# Tuning a nanobody against a HicB family antitoxin

The target was a type II toxin-antitoxin system HicB family antitoxin from Planctomycetota, possibly a single domain of it.

Target sequence: MRRYGVVLEPTRTGFSAYVPDLPGCVSAGKTRRQTLSLIKGAIRFHIEGMEKDGTPVPEPTSICETVEV

Starting nanobody, numbered sequentially along the chain: QVQLVESGGGSVQAGGSLRLSCAASGTISSISTYGWFRQAPGKEREGVAALLVSADFVYYADSVKGRFTVSLDNAKNTVYLQMNSLKPEDTALYYCAARDGGNYVFIPRNYFDYWGQGTQVTVSA

Every structure and every effect on binding described here came from computation, and none was measured in an experiment.

## 1. D56Y, Y59W and F106Q

The first candidate combined D56Y and Y59W in the nanobody's CDR2 with F106Q in CDR3. The starting design, which served as the parent, had no reliable placement on the target, so the old residues had no assignable partners. Predicted affinity fell. The candidate's placement was also uncertain, and no single replacement could be blamed.

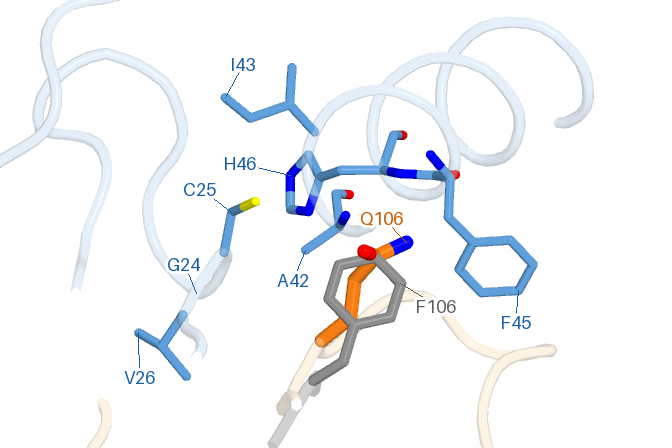
Binder replacement F106Q, with the old side chain gray, the new one orange, and target residues including A42, F45 and H46 blue. Each close-up shows one of several predicted models, with close polar atoms joined by dashes; a bond that most other predictions lack is treated as absent in the text.

## 2. Y59F and F106R

Y59F removed a hydroxyl from the binder's CDR2, and F106R put a positive charge in place of a CDR3 ring, both at sites without known contacts. This was a poorer predicted binder than the parent. No dependable pose emerged to explain why.

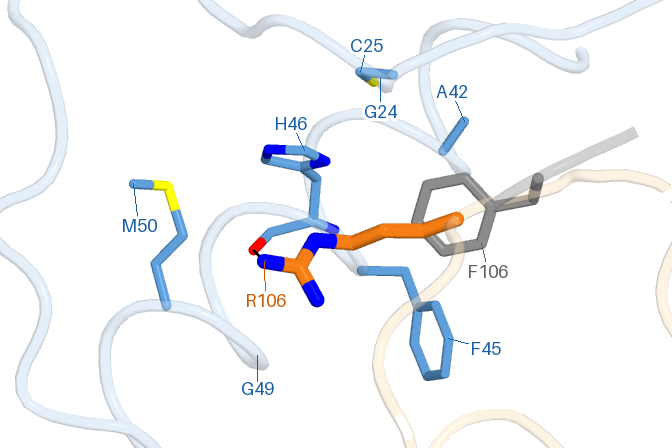
Binder replacement F106R, with target residues including G24, F45, H46 and M50.

## 3. Y59D

Y59D alone exchanged the binder's tyrosine, whose partners were undefined, for a short acid. Predicted affinity decreased. Losing the ring or adding the charge may have been costly, but the complex was too uncertain to tell.

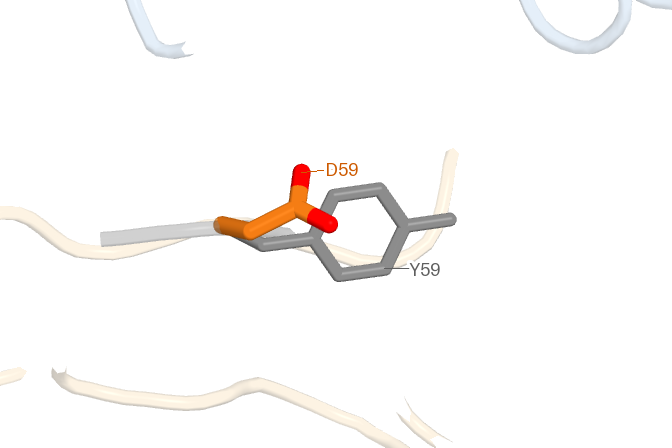
Binder replacement Y59D, with the old binder overlaid on the new pose and no target residue near enough to draw.

## 4. L52Y and F57Q

L52Y added a ring to CDR2 while F57Q took one away; neither old binder residue had established contacts. Predicted affinity fell, and without a trustworthy pose there was no structural explanation.

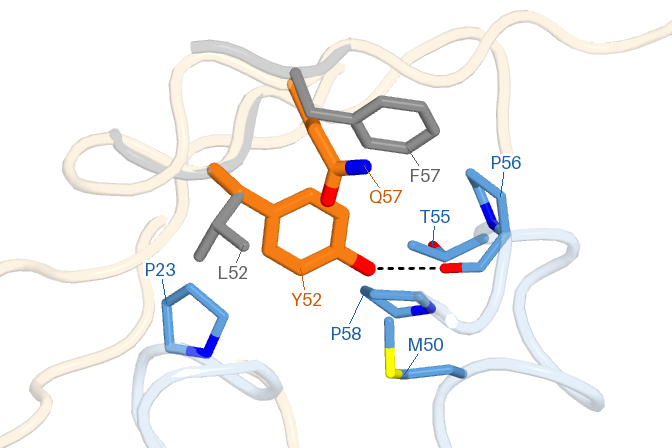
L52Y and F57Q, with the old binder overlaid on the new pose and target P23, M50, T55, P56 and P58 shown.

## 5. D56E

D56E lengthened an acidic binder side chain that had no known partner. Predicted affinity was essentially unchanged, and the parent stayed. The placement remained unresolved, though keeping the charge may have made this a mild change.

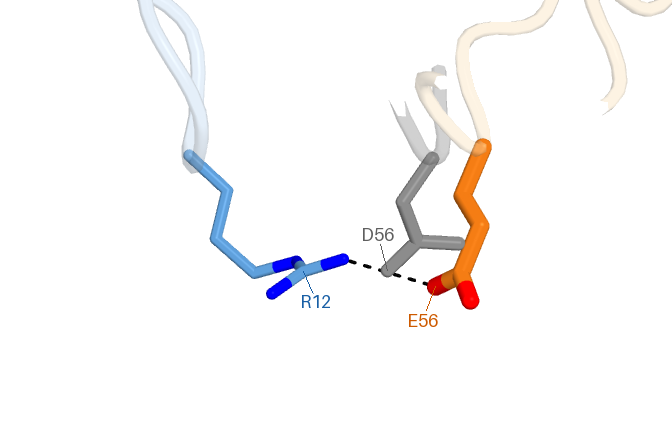
Binder replacement D56E, shown with target R12.

## 6. F57Y

F57Y added a hydroxyl to a CDR2 ring whose surroundings were uncertain. The candidate was about as good a predicted binder as the parent and was not kept. The hydroxyl appeared to be tolerated, although no contacts could be assigned.

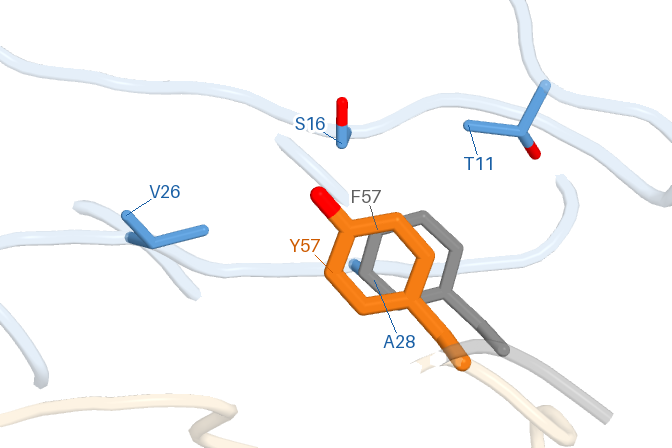
Binder replacement F57Y, with target T11, S16, V26 and A28.

## 7. N103K

N103K replaced a neutral CDR3 amide, also without defined partners, with a long, positively charged side chain. Predicted affinity held about level, so the parent was retained. Lysine did not settle the pose.

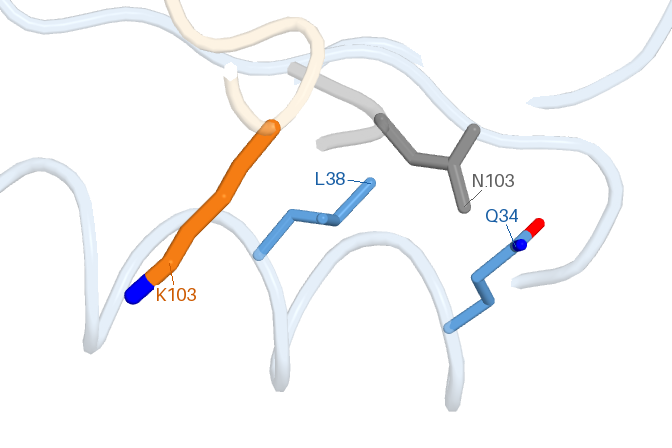
Binder replacement N103K, with target Q34 and L38.

## 8. A55R and R109Y

A55R introduced an arginine into CDR2, and R109Y removed one from CDR3. What the old residues touched was unknown. The pair made a poorer predicted binder, for reasons the doubtful placement left open.

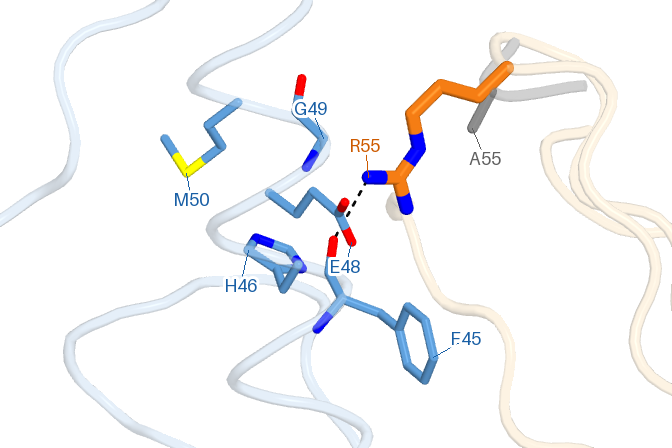
A55R, with the old binder overlaid on the new pose and target residues including F45, H46 and E48.

## 9. F57L

F57L kept binder position 57 hydrophobic but removed its ring, which had no assigned contacts. Predicted affinity decreased, leaving the starting design as the parent. Since tyrosine had been tolerated, this background may have preferred an aromatic residue here, though no reliable structure supported the idea.

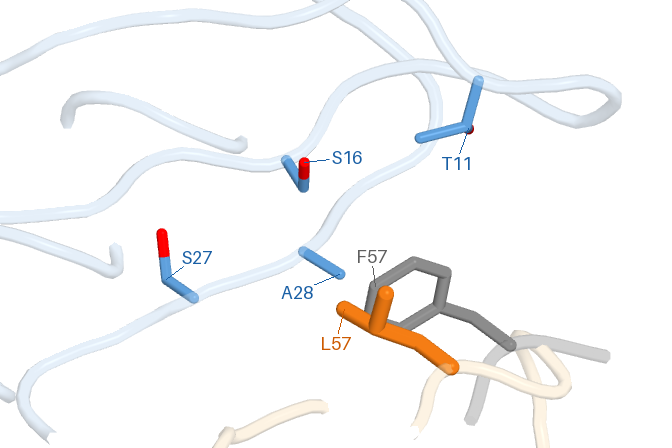
Binder replacement F57L, with target T11, S16, S27 and A28.

## 10. N103E

N103E put an acid in place of the CDR3 asparagine, whose partners were undefined. Predicted affinity rose, and this candidate became the parent.

The model now had an interpretable pose, with binder E103 resting against target L38. Glutamate's methylene groups can lie against a leucine while the charged tip stays solvated. However, lysine also offers methylenes and had not helped, so charge or shape probably mattered too.

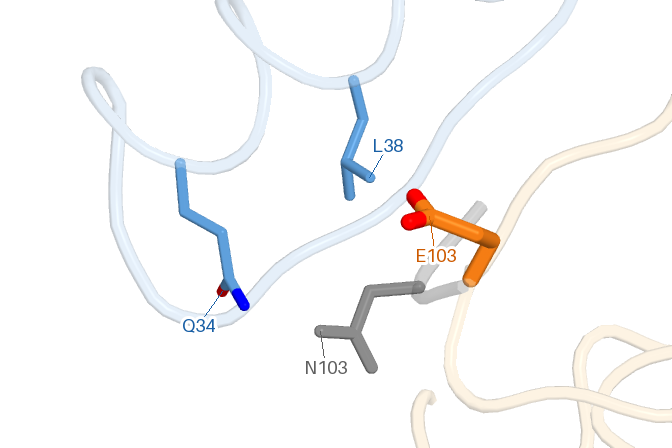
Binder replacement N103E, with target Q34 and L38.

## 11. F57V, F106V and P108R

This candidate combined F57V in CDR2 with F106V and P108R in CDR3. In the parent, binder F57 lay against target T11, S16 and A28, binder F106 shared a main-chain hydrogen bond with target V26, and binder P108 touched target G24. Predicted affinity increased greatly, and all three replacements were carried forward.

The pose shifted. Binder V106 nestled against A42, F45 and H46 on a target helix. Binder R108 ran along target F45, H46 and G49, hydrogen bonded to H46 and the G49 backbone, and formed a salt bridge with target D53. The unchanged binder Y104 gained contact with target S27, G41 and A42.

CDR2 meanwhile gave up ground. Binder V57 touched only target S16, and binder A55, D56 and Y59 lost, respectively, a hydrogen bond to target T13, a salt bridge with R12 and contact with V26. The likely trade was a better fit of CDR3 along the helix, with compact valine on its nonpolar patch and long arginine reaching its polar groups. No replacement was isolated, so the credit belonged to the set.

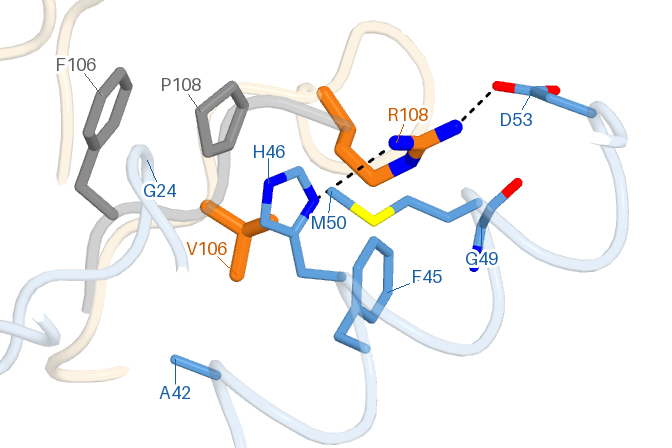
Binder replacements P108R and F106V, with target residues including A42, F45, H46, G49 and D53.

## 12. Y104H

Y104H substituted a smaller, more polar ring for the binder tyrosine that covered target S27, L38, G41 and A42. Predicted affinity fell sharply, and the tyrosine stayed.

Histidine reached the same residues, but binder R108 lost its hydrogen bond to target H46. Glycine and alanine leave a shallow stretch on a helix, which a broad tyrosine ring plausibly filled better. Having the same neighbors need not mean fitting them equally well.

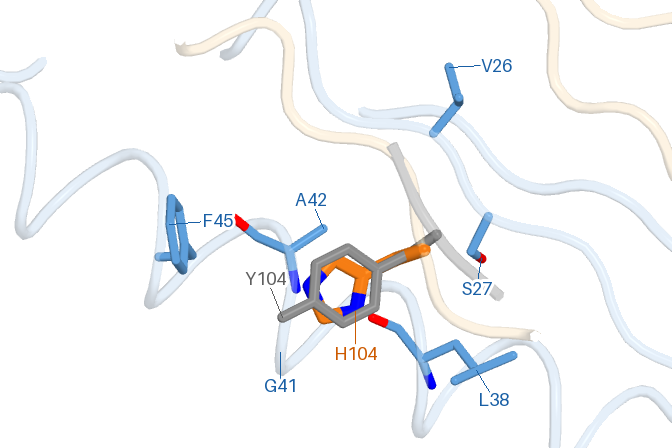
Binder replacement Y104H, with target residues including S27, L38, G41 and A42.

## 13. I107M

I107M changed a CDR3 residue that touched target G24 and was hydrogen bonded to it, backbone to backbone. The result was a better predicted binder and the new parent.

Binder M107 preserved both interactions, and binder Y59 regained contact with target V26. Unbranched, flexible methionine may have let the neighboring surfaces settle together, although the contacts at position 107 itself did not explain the gain.

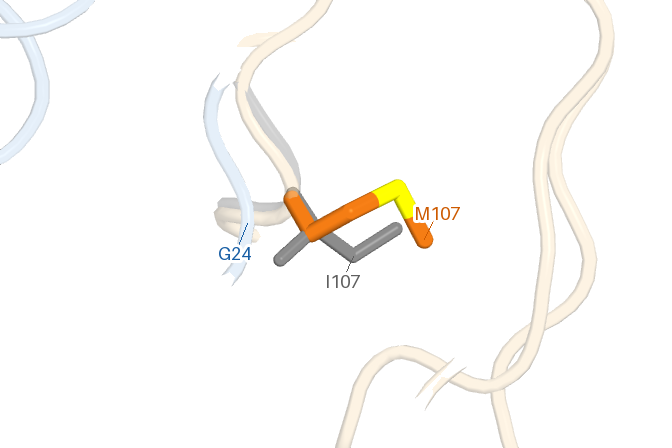
Binder replacement I107M, shown with target G24.

## 14. L52F and Y104K

L52F enlarged the binder residue beside target A28, while Y104K replaced the ring lying over target S27, L38, G41 and A42. This was a much poorer predicted binder, and neither replacement was kept.

Binder F52 still met target A28, but binder K104 reached only target S27 and L38. Binder E103 also parted from target L38, and binder R108 from target F45. Together with the histidine result, this suggested that losing the tyrosine was the main cost, though L52F could have contributed.

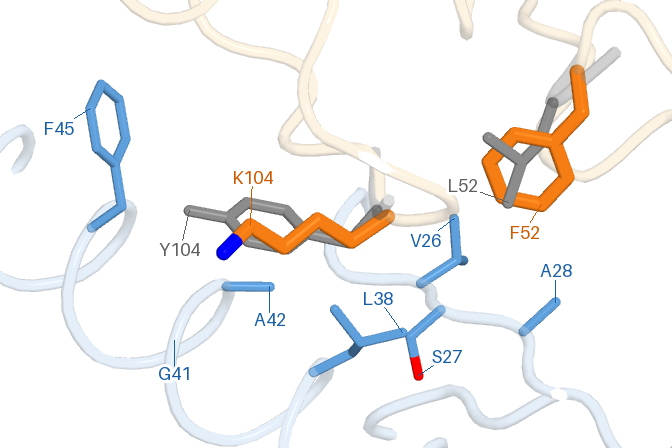
Binder replacements Y104K and L52F, with target residues including S27, A28, L38 and A42.

## 15. L52Y and V58T

L52Y and V58T both altered CDR2, where binder L52 touched target A28 and binder V58 had no persistent target contact. Predicted affinity increased, and the pair passed into the parent.

Binder Y52 stayed against target A28, binder T58 found no lasting partner, and binder Y104 lost touch with target L38. These contacts did not account for the gain. A wider ring over alanine, or a more polar residue outside the interface, might have helped. L52Y had also appeared in the poorer candidate 4, so its value may have depended on the surrounding sequence.

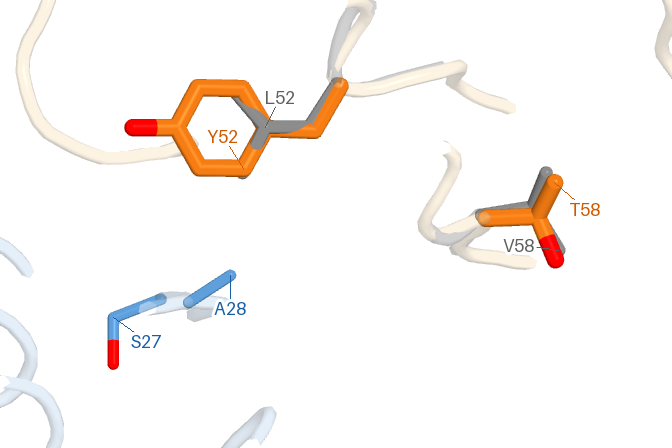
Binder replacements L52Y and V58T, with target S27 and A28.

## 16. M107L and Y111F

M107L introduced a branch into the binder side chain at target G24, and Y111F removed the hydroxyl from the binder ring against target F45. Predicted affinity decreased steeply, so the parent stood.

Both new residues kept their predecessors' contacts, and binder Y59 gained a hydrogen bond to the target G24 backbone. However, the bond between binder R108 and target H46 disappeared. These conservative replacements may have disturbed the seating of CDR3, but their effects could not be separated.

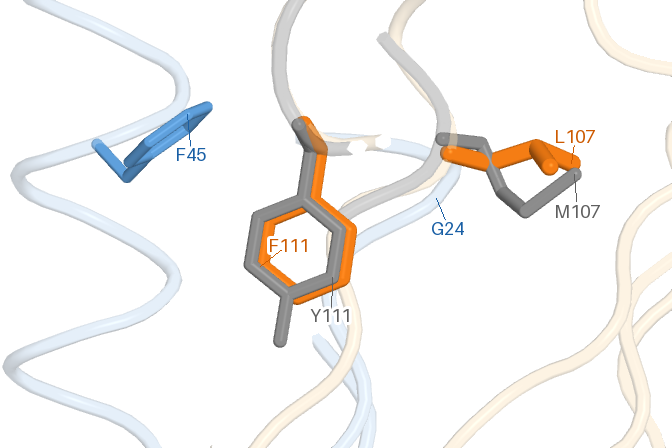
Binder replacements M107L and Y111F, with target G24 and F45.

## 17. Y52F, Y59V and Y104K

Y52F, Y59V and Y104K each replaced a binder tyrosine. In the parent, Y52 touched target A28, Y59 touched target G24 and V26, and Y104 covered target S27, G41 and A42. Predicted affinity fell a long way, and the candidate was set aside.

Binder F52 spread across target V26, S27 and A28, binder V59 kept only target V26, and binder K104 retained the tyrosine's neighbors. Binder E103 gained hydrogen bonds to target Q34 and the A28 backbone, while binder R108 picked up target M50 but lost its bond to H46. The added contacts apparently could not offset that loss and the reduced aromatic surface, though no single cause was isolated.

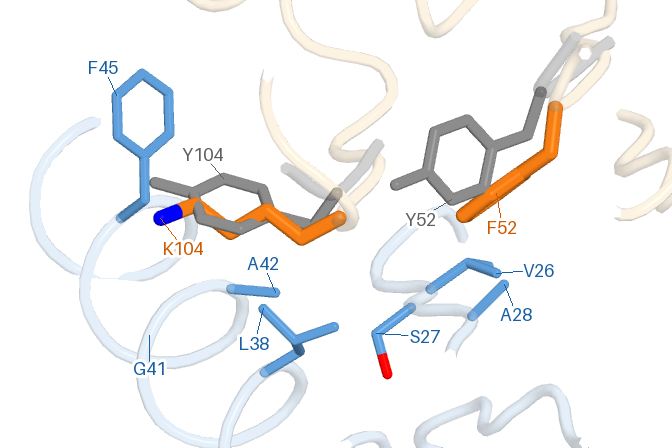
Binder replacements Y104K and Y52F, with target residues including V26, S27, A28 and G41.

## The resulting design and what the target favored

Candidate 15 was the best overall and a far better predicted binder than the start, with a confidently modelled interface. It carried L52Y, F57V, V58T, N103E, F106V, I107M and P108R.

Final sequence: QVQLVESGGGSVQAGGSLRLSCAASGTISSISTYGWFRQAPGKEREGVAALYVSADVTYYADSVKGRFTVSLDNAKNTVYLQMNSLKPEDTALYYCAARDGGEYVVMRRNYFDYWGQGTQVTVSA

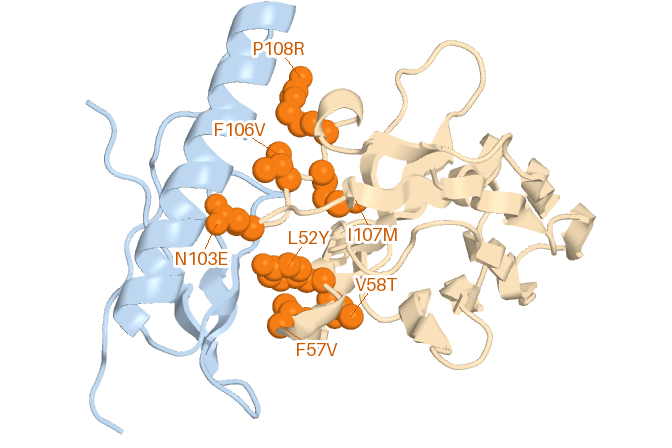
The whole final complex, with the target pale blue, the binder pale orange, and side chains that differ from the start as orange spheres.

The predictions favored an interface carried by CDR3. The backbones of binder V105 and M107 hydrogen bonded to those of target V26 and G24, with methionine preferred over isoleucine at 107. Along the target helix, the favored arrangement was tyrosine at binder 104 over G41 and A42, a compact hydrophobic residue at binder 106 against A42, F45 and H46, and arginine at binder 108 reaching H46, G49 and D53. The choices at 106 and 108 were supported only as a set with F57V. Binder N110 and Y111 added cover for target F45.

In CDR2, binder Y52 met target A28, V57 met target S16, and Y59 met target G24 and V26. Glutamate was favored at binder 103 when introduced, although it had no steady contact in the final model.

The predictions argued against histidine or lysine at binder 104, and against combining M107L with Y111F. Every candidate that replaced binder Y59 was also poorer, though only Y59D was tested alone. The hydrogen bond from binder R108 to target H46 looked especially worth preserving, because each time it vanished, predicted affinity fell sharply.